# Side-chain changes in a minibinder against the WFIKKN1 NTR domain

The target was the NTR domain of human WAP, Kazal, immunoglobulin, Kunitz and NTR domain-containing protein 1 (WFIKKN1).

Target sequence: CPVPRTPPCRACRLRSKLALSLCRSDFAIVGRLTEVLEEPEAAGGIARVALEDVLKDDKMGLKFLGTKYLEVTLSGMDWACPCPNMTAGDGPLVIMGEVRDGVAVLDAGSYVRAASEKRVKKILELLEKQAC

Starting binder sequence: SRSKRAWIRFLRARREFLRQPASVRRKFRRIQAKFSEKRIAEAKKLGSPEAALEALLADPSLFAGASGAERRLFAKVLKEIFNFMHG

The two are predicted to dock like this:
Amino acid sequence: CPVPRTPPCRACRLRSKLALSLCRSDFAIVGRLTEVLEEPEAAGGIARVALEDVLKDDKMGLKFLGTKYLEVTLSGMDWACPCPNMTAGDGPLVIMGEVRDGVAVLDAGSYVRAASEKRVKKILELLEKQAC
Amino acid sequence: SRSKRAWIRFLRARREFLRQPASVRRKFRRIQAKFSEKRIAEAKKLGSPEAALEALLADPSLFAGASGAERRLFAKVLKEIFNFMHG
């Protein structure tokens, strides 16, 4: 297992605001990282997310298509200092990102946080109010 | 497990794809974007995501500008993504 980082990486010090991230994203999901393929030569990788809920999905039709796992391209990743912490096997996460050429994409600034009832409820309230 | 085997098959196909020249990889991205635009509508028409996959992969216009070998590789990657996503 990799050891935890200390001190925090610079990108981890930047806190994405929930509402701004939600408004700018093409999708927002709740899911668990089941697999991560690190590609440090390309400052990226591929993650597999087991979908538990689809909160927002402008472009992929995930719920309609019955999608169980989402392929997520990781861009701009420093695997010596990954941020957000993308460790396979963690509990459920709220993940927001963009869709480019039909592919879900995250980068170091993407909103990735532990899923909680409060956080998910806030997201659903923002979507219901069309606060974007 | 079946889900883990789908992941491994996808990674194998992706490795083969990544060995291709950049021009071939860019061609695939354009085809993937077109595929993505059409898949929701086709699944609604046919009532099945699997039927939509097969119909789109059988459509020669999706692969316009691709050689026969390129078409086979691209279809393989799209199919493994589907298998991966539907585990």

All structures and effects on binding described here were predicted by computation; none was measured in a laboratory.

## Helices 1 and 2 at the margin of the interface

The first mutant carried I8R in binder helix 1, where the isoleucine had no steady contact with the target. Predicted affinity was higher, and this became the working design. The arginine made no lasting contact either, so the contacts did not explain the gain.

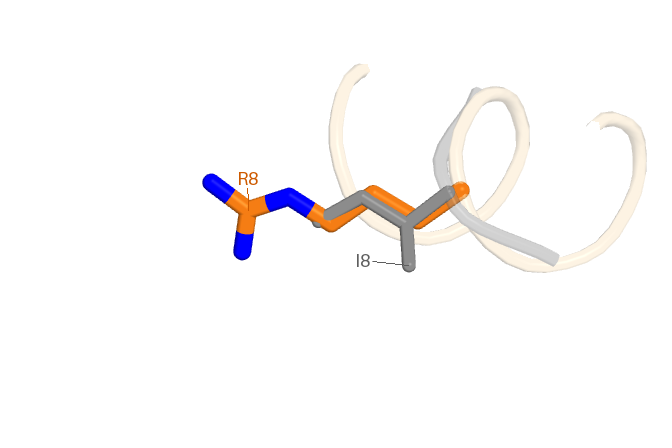
The I8R change, with the old side chain in gray and the new in orange; target residues, blue in other close-ups, are too distant to appear. Throughout, dashed lines are the polar contacts of just the one model drawn; some don't hold up in repeat predictions, and the text doesn't count them.

In helix 2, R29H replaced an arginine that only grazed target D101. Predicted binding was essentially unchanged, and R29 stayed. The histidine lay against D101 and hydrogen-bonded to it, but binder F10 lost touch with target I46 and E71, so gains and losses may have cancelled.

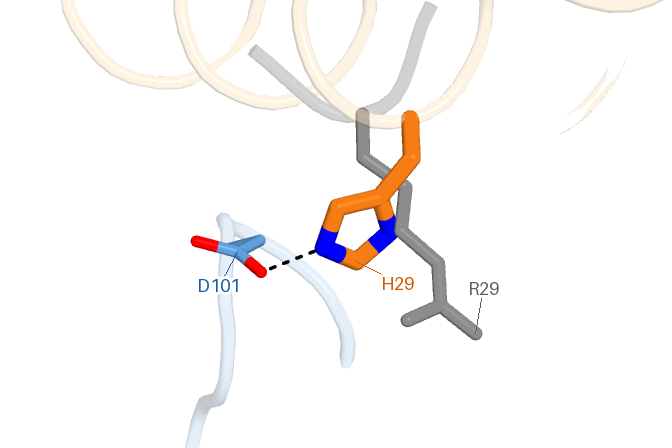
The R29H change beside target D101.

## Helices 4 and 1 along the target's strands and adjoining loop

H86N altered a helix 4 histidine that rested on target L65. The mutant was a poorer predicted binder and was set aside. The asparagine only skimmed target residues L65 to K68, while binder S3 and F84 lost their packing against target Y69. Which of these differences mattered was unclear.

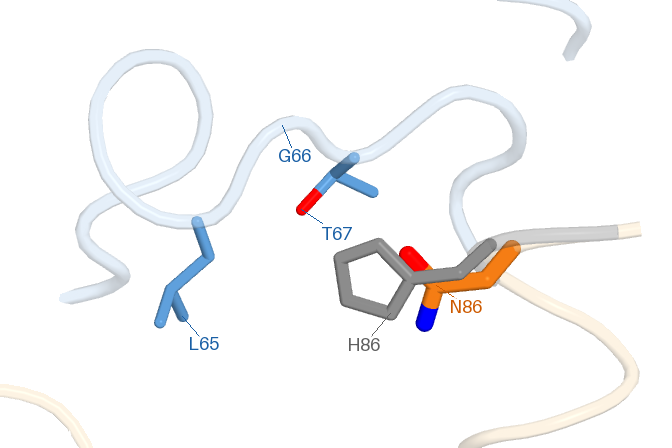
The H86N change with target L65, G66 and T67.

Binder W7, in helix 1, lay across target E35, I46 and R48. With W7F, predicted affinity was far lower, and the tryptophan was retained. The phenylalanine reached only E35, suggesting that its smaller ring could not cover the strand surface spanned by the indole.

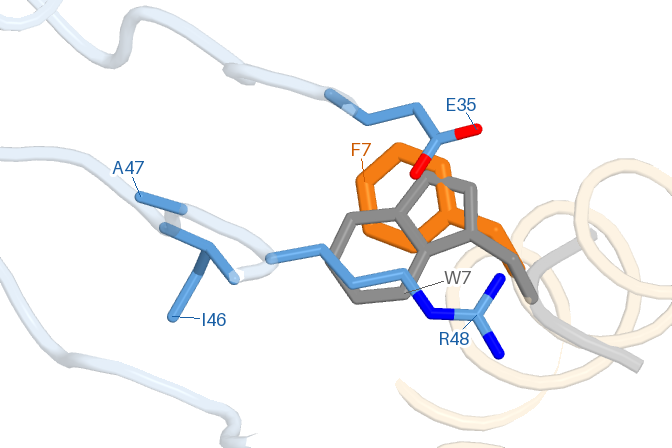
The W7F change with target E35, I46, A47 and R48.

## Helix 2 and the target loop around D101

The S36N mutant replaced a serine in faint contact with target G102. It bound about as well as the working design in the predictions and was not kept. The asparagine met G102 and hydrogen-bonded to the backbone of target D101, a gain perhaps offset as binder R39 and I40 lost contact with target L65 and F64, respectively.

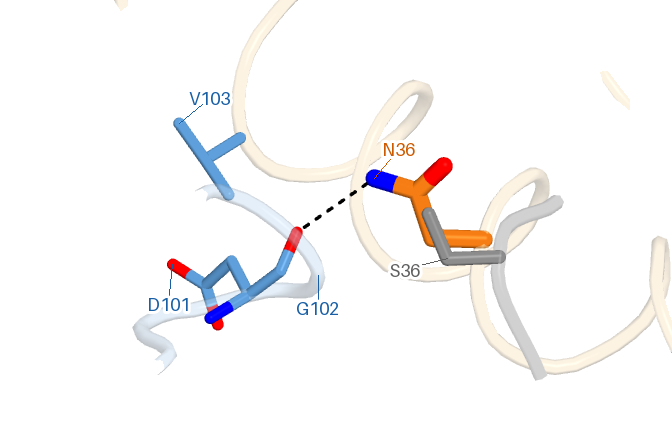
The S36N change with target D101, G102 and V103.

A33L enlarged an alanine that sat against target D101. The change was predicted to impair binding severely and was dropped. Leucine still touched D101, but packing was lost at binder S3, F10 and I40. A bulky, nonpolar group beside the aspartate may have disturbed the seating of the whole binder.

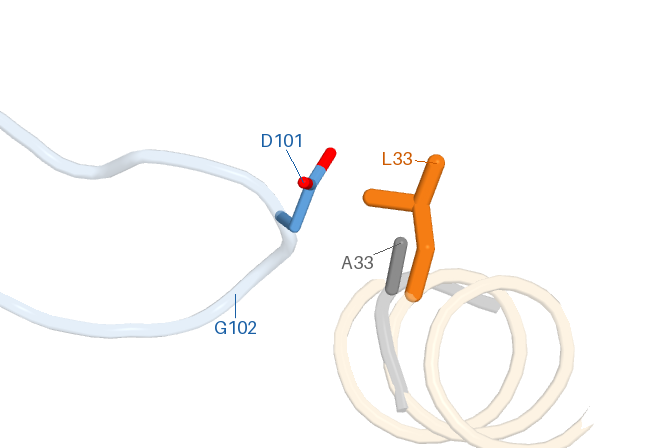
The A33L change with target D101 and G102.

The next mutant combined Q32R, R39L and E80N. Binder Q32 had brushed target D101 and V103, R39 had leaned on target L65, and E80 had no stable target partner. The combination was a better predicted binder, and all three changes entered the working design. R32 formed a salt bridge with target E71 and rested on V103, L39 offered L65 a nonpolar partner, and N80 remained out of contact. The charge pairing was a plausible contributor, although no single change could be credited.

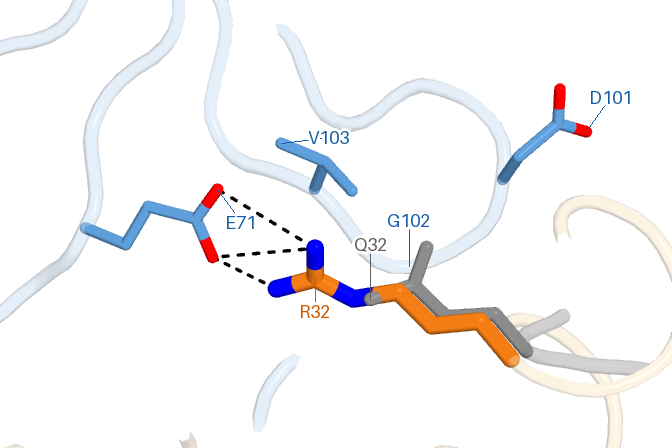
The Q32R change with target E71, D101, G102 and V103.

## The binder's ends and the target surface around L65

S1G, K4R and H86N were then made together. Binder S1 had no persistent target contact, K4 lightly touched target R48, and H86 now lay against target L65 and T67, hydrogen-bonding to the latter. Predicted affinity hardly moved, and none was adopted. R4 formed a salt bridge with target E35, while N86 kept the hydrogen bond without the packing. The changes may have been individually neutral or may have offset one another.

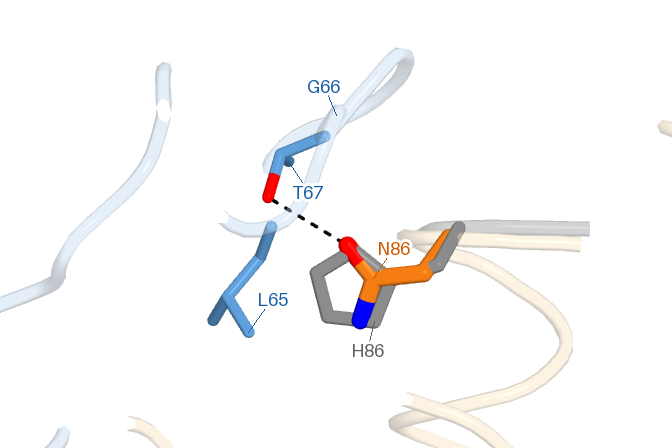
The H86N change of the triple mutant, with target L65, G66 and T67.

L39M exchanged the helix 2 leucine that contacted target L65. This was predicted to neither improve nor impair binding, so L39 remained. Methionine touched the same residue, suggesting that either hydrophobic side chain suited the site.

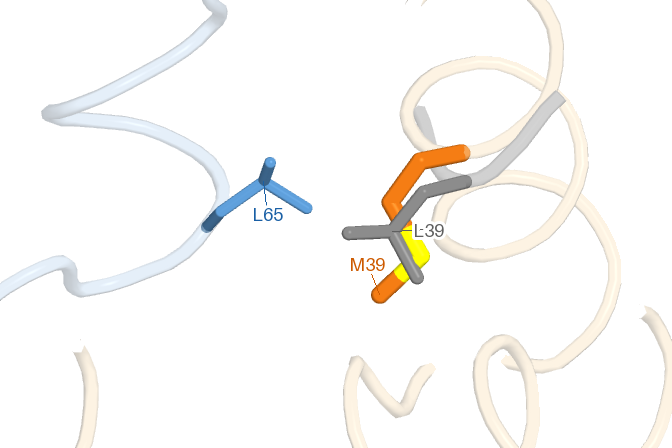
The L39M change beside target L65.

The neighbouring binder residue, which adjoined target M60 and G61, received the change I40L. Predicted affinity was similar, and the working design kept its isoleucine. Leucine retained G61 but traded M60 for target F64 and L65, while binder A43 lost contact with F64. The nonpolar packing seemed merely to have been redistributed.

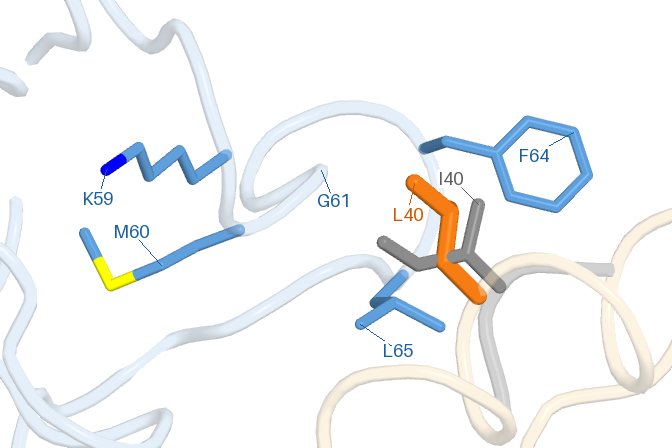
The I40L change with target K59, M60, G61, F64 and L65.

## Nonpolar contacts at target I46 and F64

W7F was made again in the updated working design, where the tryptophan hydrogen-bonded to target E35 and covered target I46, A47 and R48. The result was a poorer predicted binder, and W7 stayed. Phenylalanine touched E35 and R48 but had no ring NH to donate a hydrogen bond. In both backgrounds it failed to reach I46, consistent with a need for the larger ring.

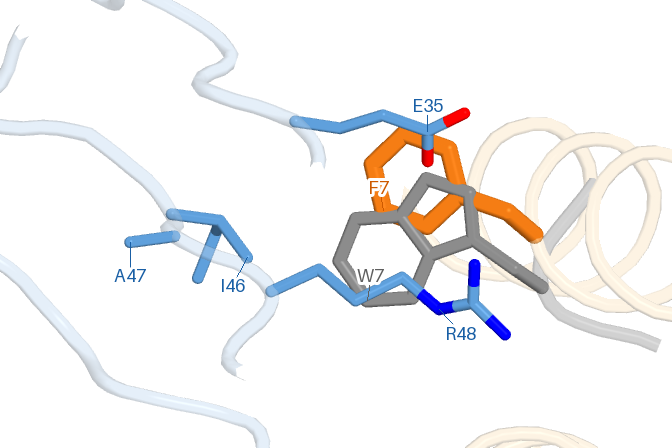
The W7F change in the updated design, with target E35, I46, A47 and R48.

In helix 2, A43L replaced an alanine nestled against target F64. Predicted affinity was lower, and the mutant was discarded. The leucine contacted both F64 and target L65, but binder P49 parted from L65 and binder I40 from target G61. The added bulk probably displaced neighbours from an already occupied patch.

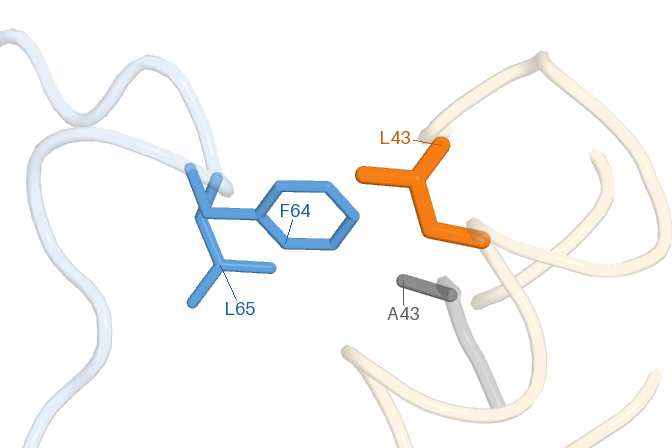
The A43L change with target F64 and L65.

## Helix 4 beside target T67 and E71

H86N was next retested alone, removing the histidine that contacted target L65 and hydrogen-bonded to target T67. Predicted binding stayed about level, and H86 was retained. The asparagine made only glancing contact with target L65 to K68, while binder K4 gained a salt bridge with target E35. The earlier penalty therefore appeared to depend on the surrounding sequence.

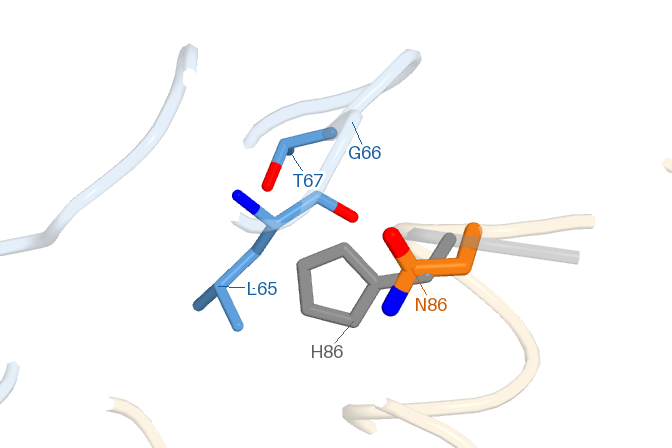
The H86N change alone, with target L65, G66 and T67.

I81R replaced a helix 4 isoleucine that scarcely reached target E71. The change was predicted to improve binding and joined the working design. The arginine formed a salt bridge with E71, which binder R32 gave up, and hydrogen-bonded to the backbone of target G102. Binder W7 also gained contact with E71, and binder L11 with target L37 and I46. A long, cationic side chain probably suited this acidic, polar site better than a hydrocarbon did.

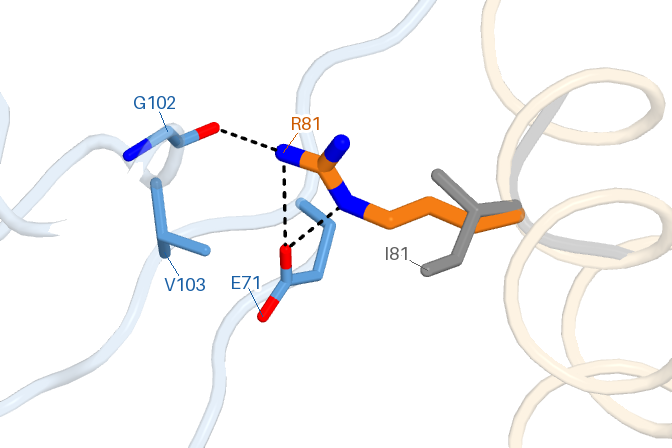
The I81R change with target E71, G102 and V103.

## The interface as a whole

The best design overall carried I8R, Q32R, R39L, E80N and I81R. It was a far better predicted binder than the starting design, and its interface was modelled with confidence.

Final binder sequence: SRSKRAWRRFLRARREFLRQPASVRRKFRRIRAKFSEKLIAEAKKLGSPEAALEALLADPSLFAGASGAERRLFAKVLKNRFNFMHG

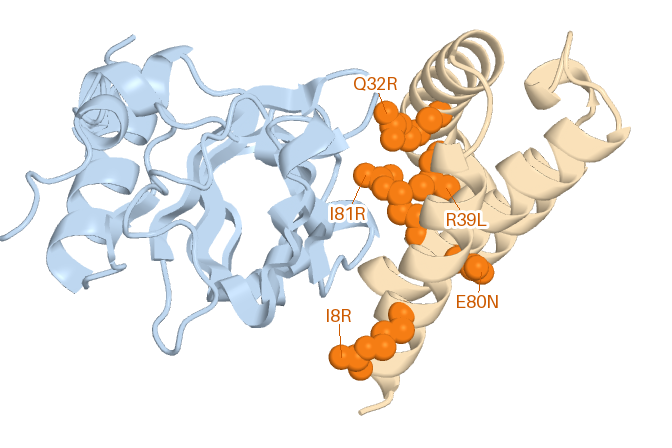
The final complex, with the target in pale blue, the binder in pale orange and side chains that differ from the start as orange spheres.

The predictions favored tryptophan at binder position 7, spanning target E35, I46 and R48, and arginine at position 81, linking target E71 and G102. Arginine was also preferred to isoleucine at position 8, without evident reason, whereas R32, L39 and N80 were supported only as a group. Other modelled contacts were never tested by substitution: binder R14 paired with target E39, binder S3 hydrogen-bonded to target R48 and Y69, and binder F84 and M85 lay along the target strand containing Y69, with M85 adding backbone hydrogen bonds.

Against the target's M60, F64 and L65 patch, the predictions accepted leucine or methionine at binder position 39 and isoleucine or leucine at 40. Histidine was the safer choice at 86, although asparagine was tolerated in the later background, and extra hydrogen bonds from positions 29 and 36 brought no net benefit. The changes to avoid, on these predictions, were shrinking W7 to phenylalanine and replacing the alanine at 43, or especially at 33, with a bulky leucine.